Q: The target is N-acyl homoserine lactonase: MAVCLTSPLERRHGEKRMKTFQVGSYHVTRIEEMLTPGFKPAFLFPDYTPDIFEEHKLLSGPRFWDEPTQKVMSSMHSWMIRDDRHTILIDTGCGNDKTRALPLFERFHQLHLPYLERLAEAGVRPEDVTLVICTHLHIDHVGWNTKLVDGRWVPTFPNAKYIFSRREFAHWQSPTGGHLTLPENIAVIEDSVLPVIEAGQVEFIDDGSKIIEGLFFQDAFGHTAGHGMLKLESGNDAAIFPGDSLHQPMQVFRPDWNSRFCEQAAQARTTRRSILDYCSDRHALLLPAHFGAPHGGYVTRHAGGYDFAPADDLVVAG

The starting design is a 64-residue minibinder: MLTEKQQYRQLKNVKDEVEYFRDLGKVIEDDKDYLRQILDYVEKNSGGQNTETIERLRKEVDEL

The predicted pose of the binder on its target:
């Protein structure tokens, strides 16, 4: 029985101890949009070979693998960072009421998920959000930037500054850019990006920008040409929000495996290895966009590559 | 409705993906279905343009 996949909504919503990490003086909370089987691993990773499951039994557990569908478990969520003055969302999921025409993205089509209710369970109203930061502008990272009100897409977070990488947005505007890589990207820009720009709520940033004390934006190219990541450092604690530089724990064990959605293969591999090295060297918490429960963990580097320890498995084996 | 430039780019992306899979030497049916979905989308939104290119690319996808 897939109890963790079919758990009553009340148990998932009533989990008052939703995973909240403390990073120095900051609180980092996952705001779930959905947690479902995503893609078959051979589709998501063209280099996939099934021997990875024999080598890394962690990957076949129900947190990361859905045996009935033969798909990797995929989370859609925001990471919320809070301190005394700021409420920050990193990425905003797929959004409700969006039209997604390709069958590949049917699970994102016309959603009616209780994302705002889950934000409220964490004590945050849309008006309380001070910053929204997008790692990149793909379909599943921008959706709650907007909501549908009286037939119009309006900013979901009326008091937020929306922060986009200048380079990522320029990539999307270019004649060969991201909006042309998949037909759904046209709809995404129109319903989830342009309305917040037109509302005057967007600030464009560059590599190395300090967002708030301790939170830095850094270029992390490869998955998209302008993809970025967030580093949160406070005291001796650190976390990295790598966006889609990693989609699944498989890529910790196989850092050369790009997802099929990566635009720049060589750069994506370089970026991924740099992130893994940083996490190991700094003992930083890795908080990716799509990992199954507990949605983040730690990386250890060794002579043969890297190991991944989910955050709930806090005992360090050496 | 796709503009002429958008149609061209999508069809070129399918062509590039076909060449990628040929070079890789492996493909699964889900890969082929994905490319077919893109071709179907372009066809539905092309206003009858690019019919020969779409038909040629479908054949190339089927042959993977």
């Amino acid at each position: 029985m897939a109890v963790c996949l079919t758990s009553p909504l009340e148990r998932r919503h009533g989990e008052k101890r939703m995973k909240t990490f403390q990073v120095g003086s900051y609180h980092v909370t996952r705001i779930e949009e959905m947690l479902t089987p995503g893609f078959k691993p051979a589709f998501l990773f063209p280099d996939y070979t099934p021997d990875i499951f024999e080598e890394h039994k962690l990957l076949s557990g129900p947190r990361f693998w859905d045996e009935p569908t033969q798909k990797v478990m995929s989370s859609m969520h925001s990471w919320m960072i809070r301190d005394d003055r700021h409420t920050i969302l990193i990425d905003t999921g797929c959004g409700n009421d969006k039209t997604r025409a390709l069958p590949l993205f049917e699970r994102f089509h016309q959603l009616h998920l209780p994302y705002l209710e889950r934000l409220a369970e964490a004590g945050v109203r849309p008006e309380d959000v001070t910053l929204v930061i997008c790692t990149h502008l793909h379909i599943d990272h921008v959706g709650w930037n907007t909501k549908l009100v009286d037939g119009r897409w309006v900013p979901t977070f009326p008091n937020a500054k929306y922060i986009f990488s200048r380079r990522e947005f320029a990539h999307w505007q270019s004649p060969t850019g991201g909006h042309l890589t998949l037909p759904e990207n046209i709809a995404v820009i129109e319903d989830s990006v342009l309305p917040v720009i037109e509302a005057g709520q967007v600030e464009f940033i560059d590599d190395g920008s300090k967002i708030i004390e301790g939170l830095f934006f850094q270029d992390a190219f490869g998955h998209t040409a302008g993809h970025g990541m967030l580093k949160l450092e406070s005291g001796n604690d650190a976390a990295i929000f790598p966006g889609d530089s990693l989609h699944q724990p498989m890529q910790v064990f196989r850092p050369d495996w790009n997802s099929r959605f990566c635009e720049q293969a060589a750069q994506a591999r370089t970026t991924r290895r740099s992130i893994l090295d940083y996490c190991s060297d700094r003992h930083a918490l890795l908080l990716p966009a799509h990992f199954g429960a507990p949605h983040g963990g730690y990386v250890t580097r060794h002579a043969g590559g890297y190991d991944f320890a989910p955050a709930d498995d806090l005992v360090v084996a050496g | 409705m796709l503009t002429e430039k958008q149609q061209y780019r999508q069809l070129k992306n399918v062509k590039d993906e076909v060449e990628y899979f040929r070079d890789l030497g492996k493909v699964i049916e889900d890969d082929k279905d994905y490319l077919r979905q893109i071709l179907d989308y372009v066809e539905k939104n092309s206003g009858g343009q690019n019919t020969e290119t779409i038909e040629r690319l479908r054949k190339e996808v089927d042959e993977l």

Where do they meet?

A: Binder helix 1 lies against the target's stretch from Thr176 to Ile186 and reaches Pro46. The binder's loop meets target Ala42, Phe43, Pro46 and Tyr48, while helix 2 spans target Lys40, Phe43, Arg260, Pro183 and the loop from Ala101 to Leu104. Structures and outcomes alike are computed, not measured, and reflect how a prediction model judges each interface.

Q: The start is our running best. What about leucine in place of Tyr34 with glutamate in place of Tyr41?

A: That design is less likely to bind, by the model. On helix 2, Tyr34 rests against target Phe43, Leu104, Leu182 and Arg260, and Tyr41 against target Ala101, Leu102 and Pro183. The variant has no reliable placement, so lost aromatic packing is only an inference.

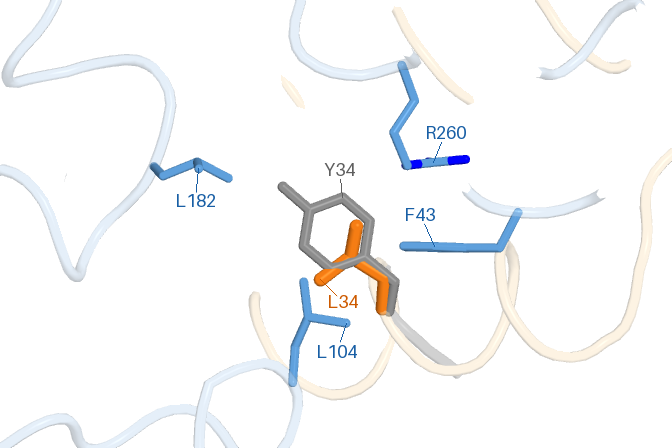
Leucine (orange) in place of Tyr34 (gray), overlaid on the earlier pose, with target Phe43, Leu104, Leu182 and Arg260 (blue). Here and below, any dashes link polar atoms that lie close in one sampled model; the text follows the consensus of the predictions, so the two can differ.

Q: Phenylalanine in place of Tyr20, with serine in place of Asp31?

A: The model finds binding less likely. Tyr20 on helix 1 touches target Pro46, and Asp31 on helix 2 forms a salt bridge with target Arg260. Serine lacks that charge, but the new contacts are uncertain and the changes come together.

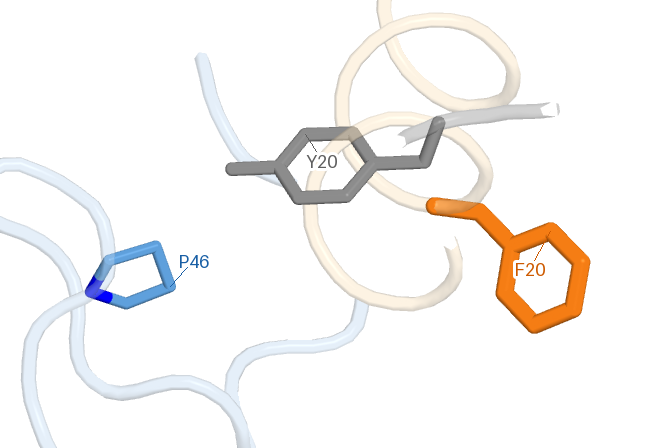
Phenylalanine in place of Tyr20, overlaid beside target Pro46.

Q: Valine in place of Lys26, and methionine in place of Tyr41?

A: Predicted binding is less likely. The binder's loop residue Lys26 hydrogen-bonds to the backbone of target Pro46 and Tyr48, which valine's side chain cannot do, and methionine lacks Tyr41's ring. Either loss could matter, and the new pose is unresolved.

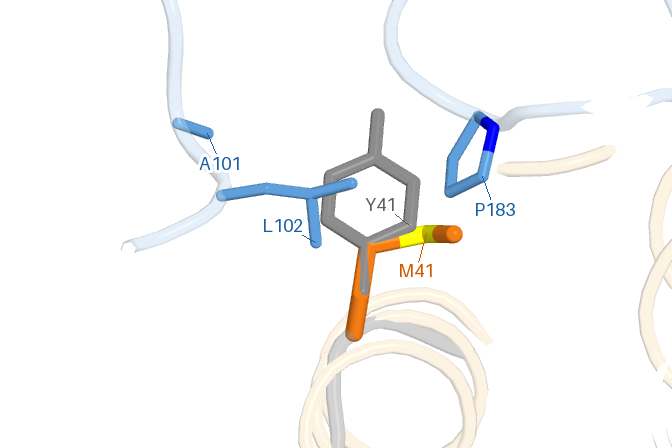
Methionine in place of Tyr41, overlaid near target Ala101, Leu102 and Pro183.

Q: How does phenylalanine in place of Gln37 fare?

A: By the model, it is less likely to bind. Gln37 on helix 2 lies against target Pro103 and Leu104 and hydrogen-bonds to the latter's backbone. The ring's position is uncertain, but it cannot supply that bond.

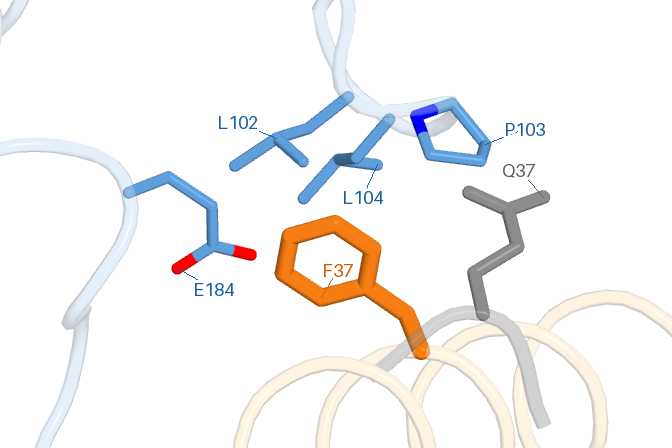
Phenylalanine in place of Gln37, with target Leu102, Pro103, Leu104 and Glu184.

Q: And glutamate in place of Phe21?

A: Binding is modelled as less likely. Phe21 on helix 1 only grazes target Arg260, and the variant has no dependable pose, so the contacts don't explain this.

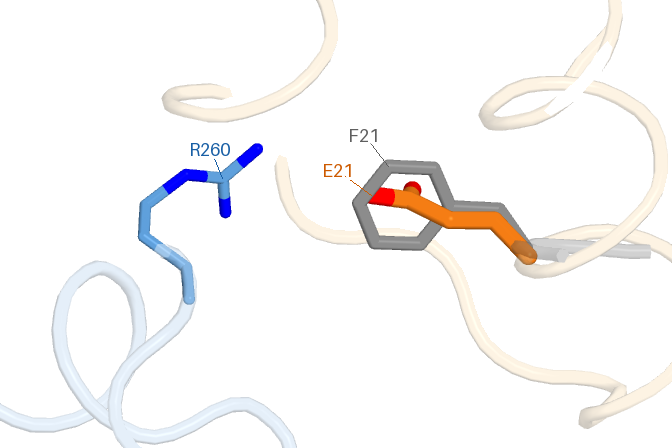
Glutamate in place of Phe21, overlaid beside target Arg260.

Q: What about glutamate in place of Gln37?

A: The model rates it less likely to bind and cannot place it firmly. Glutamate keeps glutamine's shape but adds charge and loses the hydrogen-bond donor, which may be what the backbone of target Leu104 needs.

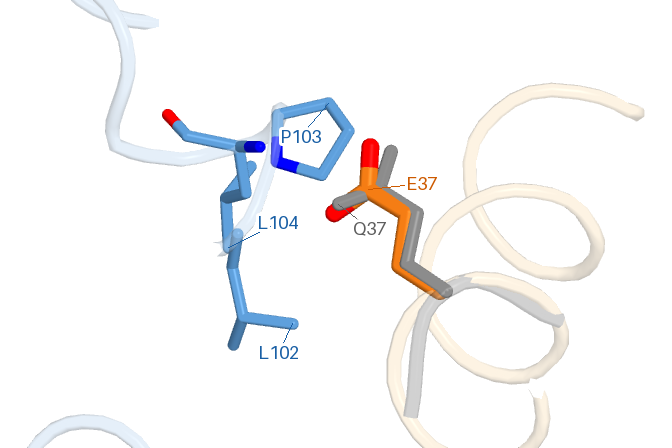
Glutamate in place of Gln37, overlaid near target Leu102, Pro103 and Leu104.

Q: Methionine in place of Gln37?

A: This design is also predicted less likely to bind, with unclear contacts. Aromatic, acidic and flexible nonpolar replacements all fall short, suggesting that the amide's bond to target Leu104 matters.

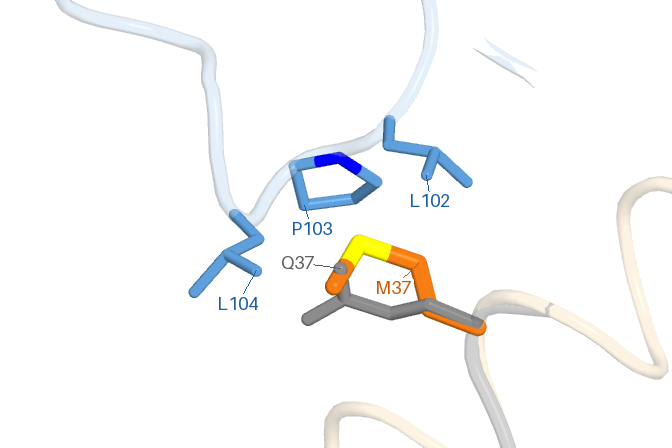
Methionine in place of Gln37, overlaid near target Leu102, Pro103 and Leu104.

Q: Glutamate in place of Phe21, together with leucine in place of Tyr34?

A: The pair makes binding less likely in the model. Leucine may cover less of target Phe43 and Leu104 than tyrosine does, though the pose is doubtful. The glutamate is unfavorable alone, so leucine's share is unknown.

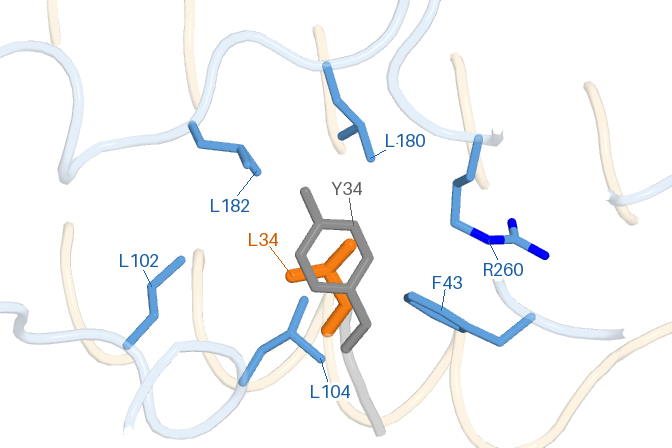
Leucine in place of Tyr34, with target Phe43, Leu104, Leu182 and Arg260.

Q: What does lysine in place of Ile28 do?

A: It lowers the predicted likelihood of binding. Ile28, in the binder's loop, nestles against target Ala42 and Phe43. Lysine has no settled position, and its charge plausibly suits this nonpolar patch poorly.

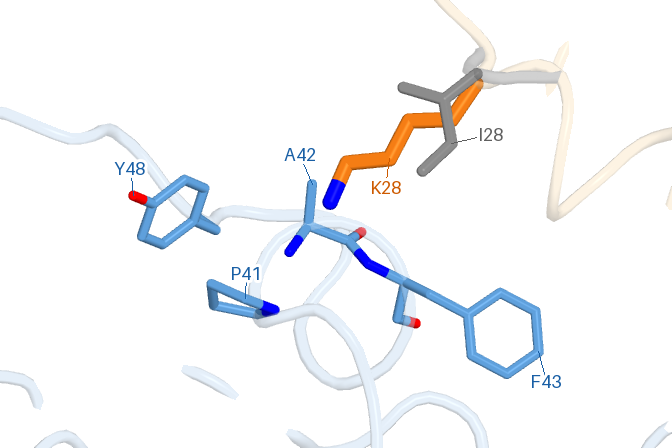
Lysine in place of Ile28, overlaid near target Ala42 and Phe43.

Q: Tryptophan in place of Lys5, with leucine in place of Asp31?

A: Binding is less likely, by the model. Lys5 on helix 1 just brushes target Pro175, while Asp31 pairs with target Arg260. Both designs that remove this salt bridge fare worse, hinting that it matters, but each has a second change and an uncertain pose.

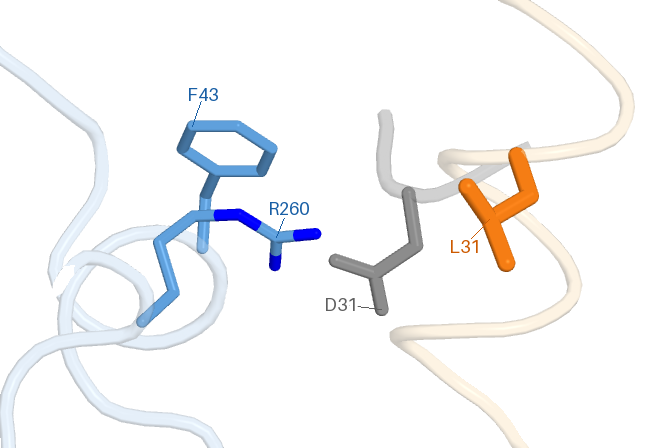
Leucine in place of Asp31, overlaid near target Phe43 and Arg260.

Q: And tyrosine in place of Asn13?

A: This design is far more likely to bind, by the model, and becomes the running best. Asn13 on helix 1 hydrogen-bonds to the backbone of target Thr181, whereas tyrosine leans on target Leu182. Binder Tyr34 also gains a hydrogen bond to target Glu184. The nonpolar contact and the new bond may both contribute.

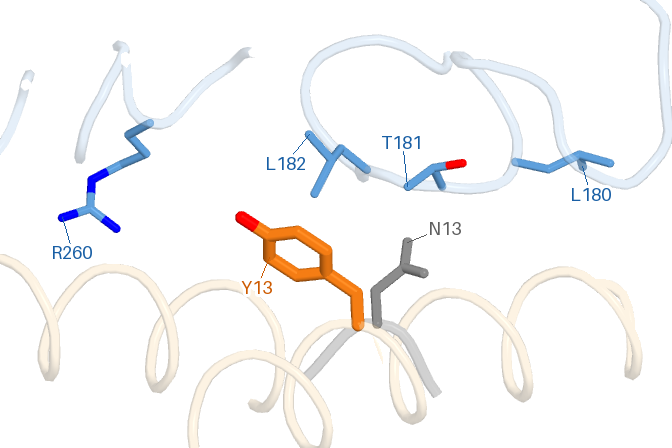
Tyrosine in place of Asn13, with target Thr181 and Leu182.

Q: Tyrosine in place of Gln10?

A: Against the new running best, predicted binding is far less likely. Gln10 on helix 1 fits against target Thr181, Leu182 and Pro183. The ring may not match that space, though no trustworthy pose shows it.

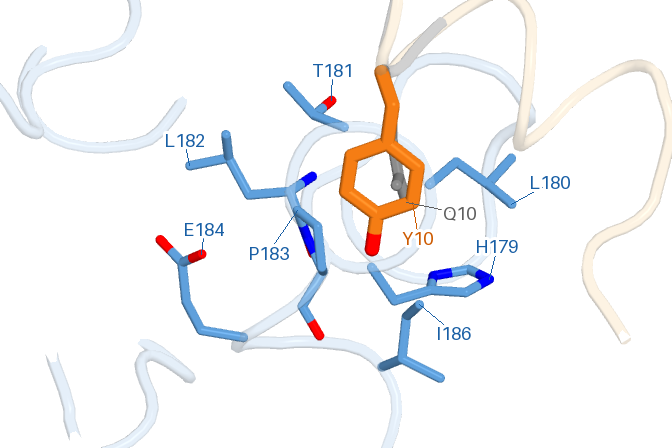
Tyrosine in place of Gln10, overlaid near target Thr181, Leu182 and Pro183.

Q: What about alanine in place of Gln10?

A: The model finds this far less likely to bind too, and leaves its placement unclear. Alanine probably reaches less of the target stretch that glutamine covers. With larger and smaller residues both disfavored, glutamine's particular fit seems important.

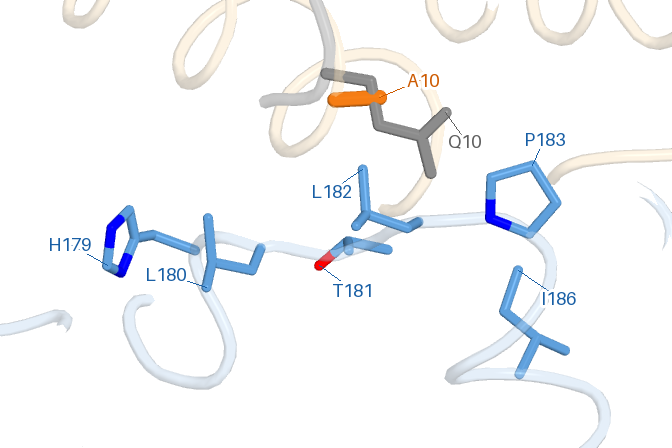
Alanine in place of Gln10, with target Thr181, Leu182 and Pro183.

Q: Glutamate in place of Lys26, plus leucine in place of Ile28?

A: Binding becomes far less likely in the prediction. Glutamate cannot donate lysine's hydrogen bond to the backbone of target Tyr48, and leucine's branching may fit target Ala42 and Phe43 differently. The new contacts are unresolved, and neither change is isolated.

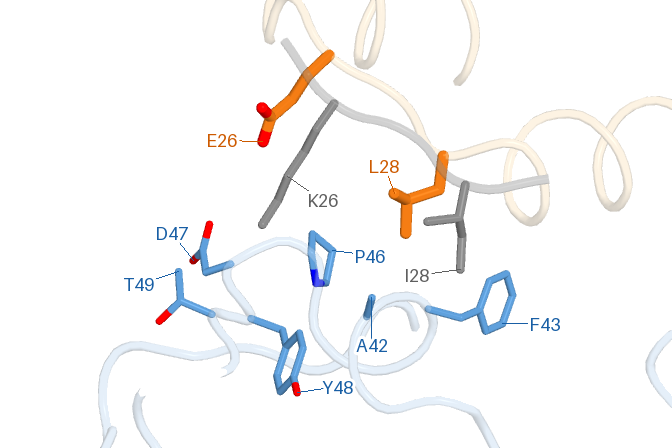
Glutamate in place of Lys26 and leucine in place of Ile28, with target Ala42, Phe43 and Tyr48.

Q: Threonine in place of Lys26, with phenylalanine in place of Tyr41?

A: By the model, that design is far less likely to bind. Threonine may be too short to reach target Tyr48, while phenylalanine keeps Tyr41's ring but drops its hydroxyl. The pose is uncertain, though every design replacing Lys26 fares worse, which casts suspicion there.

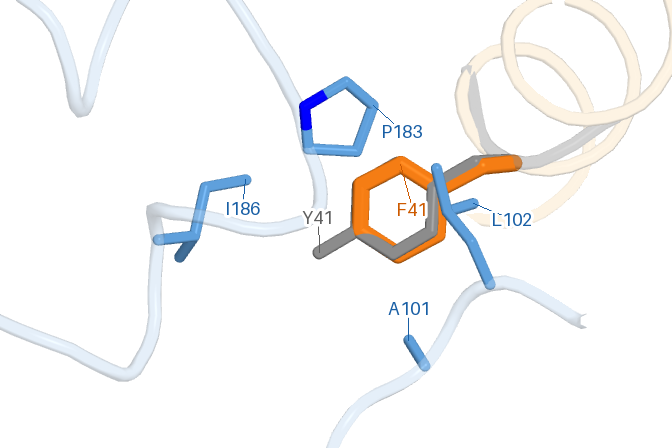
Phenylalanine in place of Tyr41, overlaid near target Ala101, Leu102 and Pro183.

Q: Leucine in place of Lys5, with glutamate in place of Asp30?

A: The model finds binding more likely, and both join Tyr13 in the running best. Lys5 has no lasting target contact, whereas leucine settles against target Pro175. On helix 2, Glu30 keeps aspartate's salt bridge to target Lys40 and its contact with target Phe43, and the longer chain now also lies along Lys40. Either added contact could explain the gain.

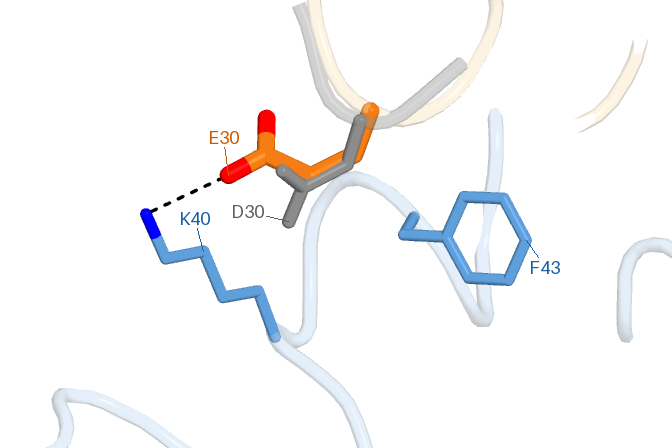
Glutamate in place of Asp30, with target Lys40 and Phe43.

Q: And phenylalanine in place of Tyr20 alone?

A: It is more likely to bind, by the model, and is carried forward. Both rings rest on target Pro46, so the contacts don't explain the gain. The result points to serine at binder position 31 as the trouble in the earlier pair, although the surrounding sequence differs.

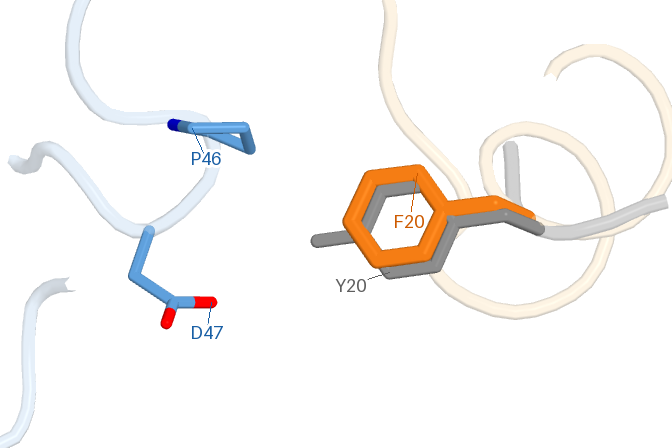
Phenylalanine in place of Tyr20, with target Pro46 and Asp47.

Q: Which design ranks highest overall?

A: The one carrying Leu5, Tyr13, Phe20 and Glu30, predicted far more likely to bind than the start: MLTELQQYRQLKYVKDEVEFFRDLGKVIEEDKDYLRQILDYVEKNSGGQNTETIERLRKEVDEL

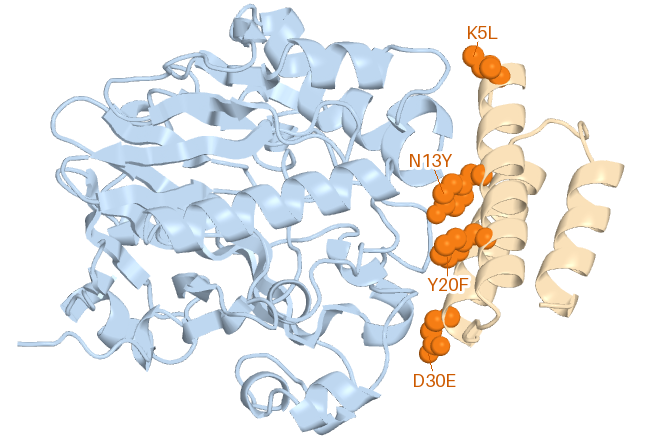
The final complex, with the target pale blue, the binder pale orange and side chains differing from the start as orange spheres.

Q: What does this target want from a binder?

A: Along helix 1, the predictions favor nonpolar packing: above all Tyr13 on target Leu182, then Phe20 on target Pro46 and possibly Leu5 on target Pro175. They favor glutamine at binder positions 10 and 37, against target Pro183 and Leu104 respectively, and isoleucine at 28 on target Ala42 and Phe43.

On the weaker evidence of paired changes, they favor acids at binder positions 30 and 31 for target Lys40 and Arg260, lysine at 26 for the backbone of target Tyr48, and tyrosines at 34 and 41 over largely nonpolar patches. They argue against replacing either glutamine, or putting glutamate at binder position 21 or lysine at 28.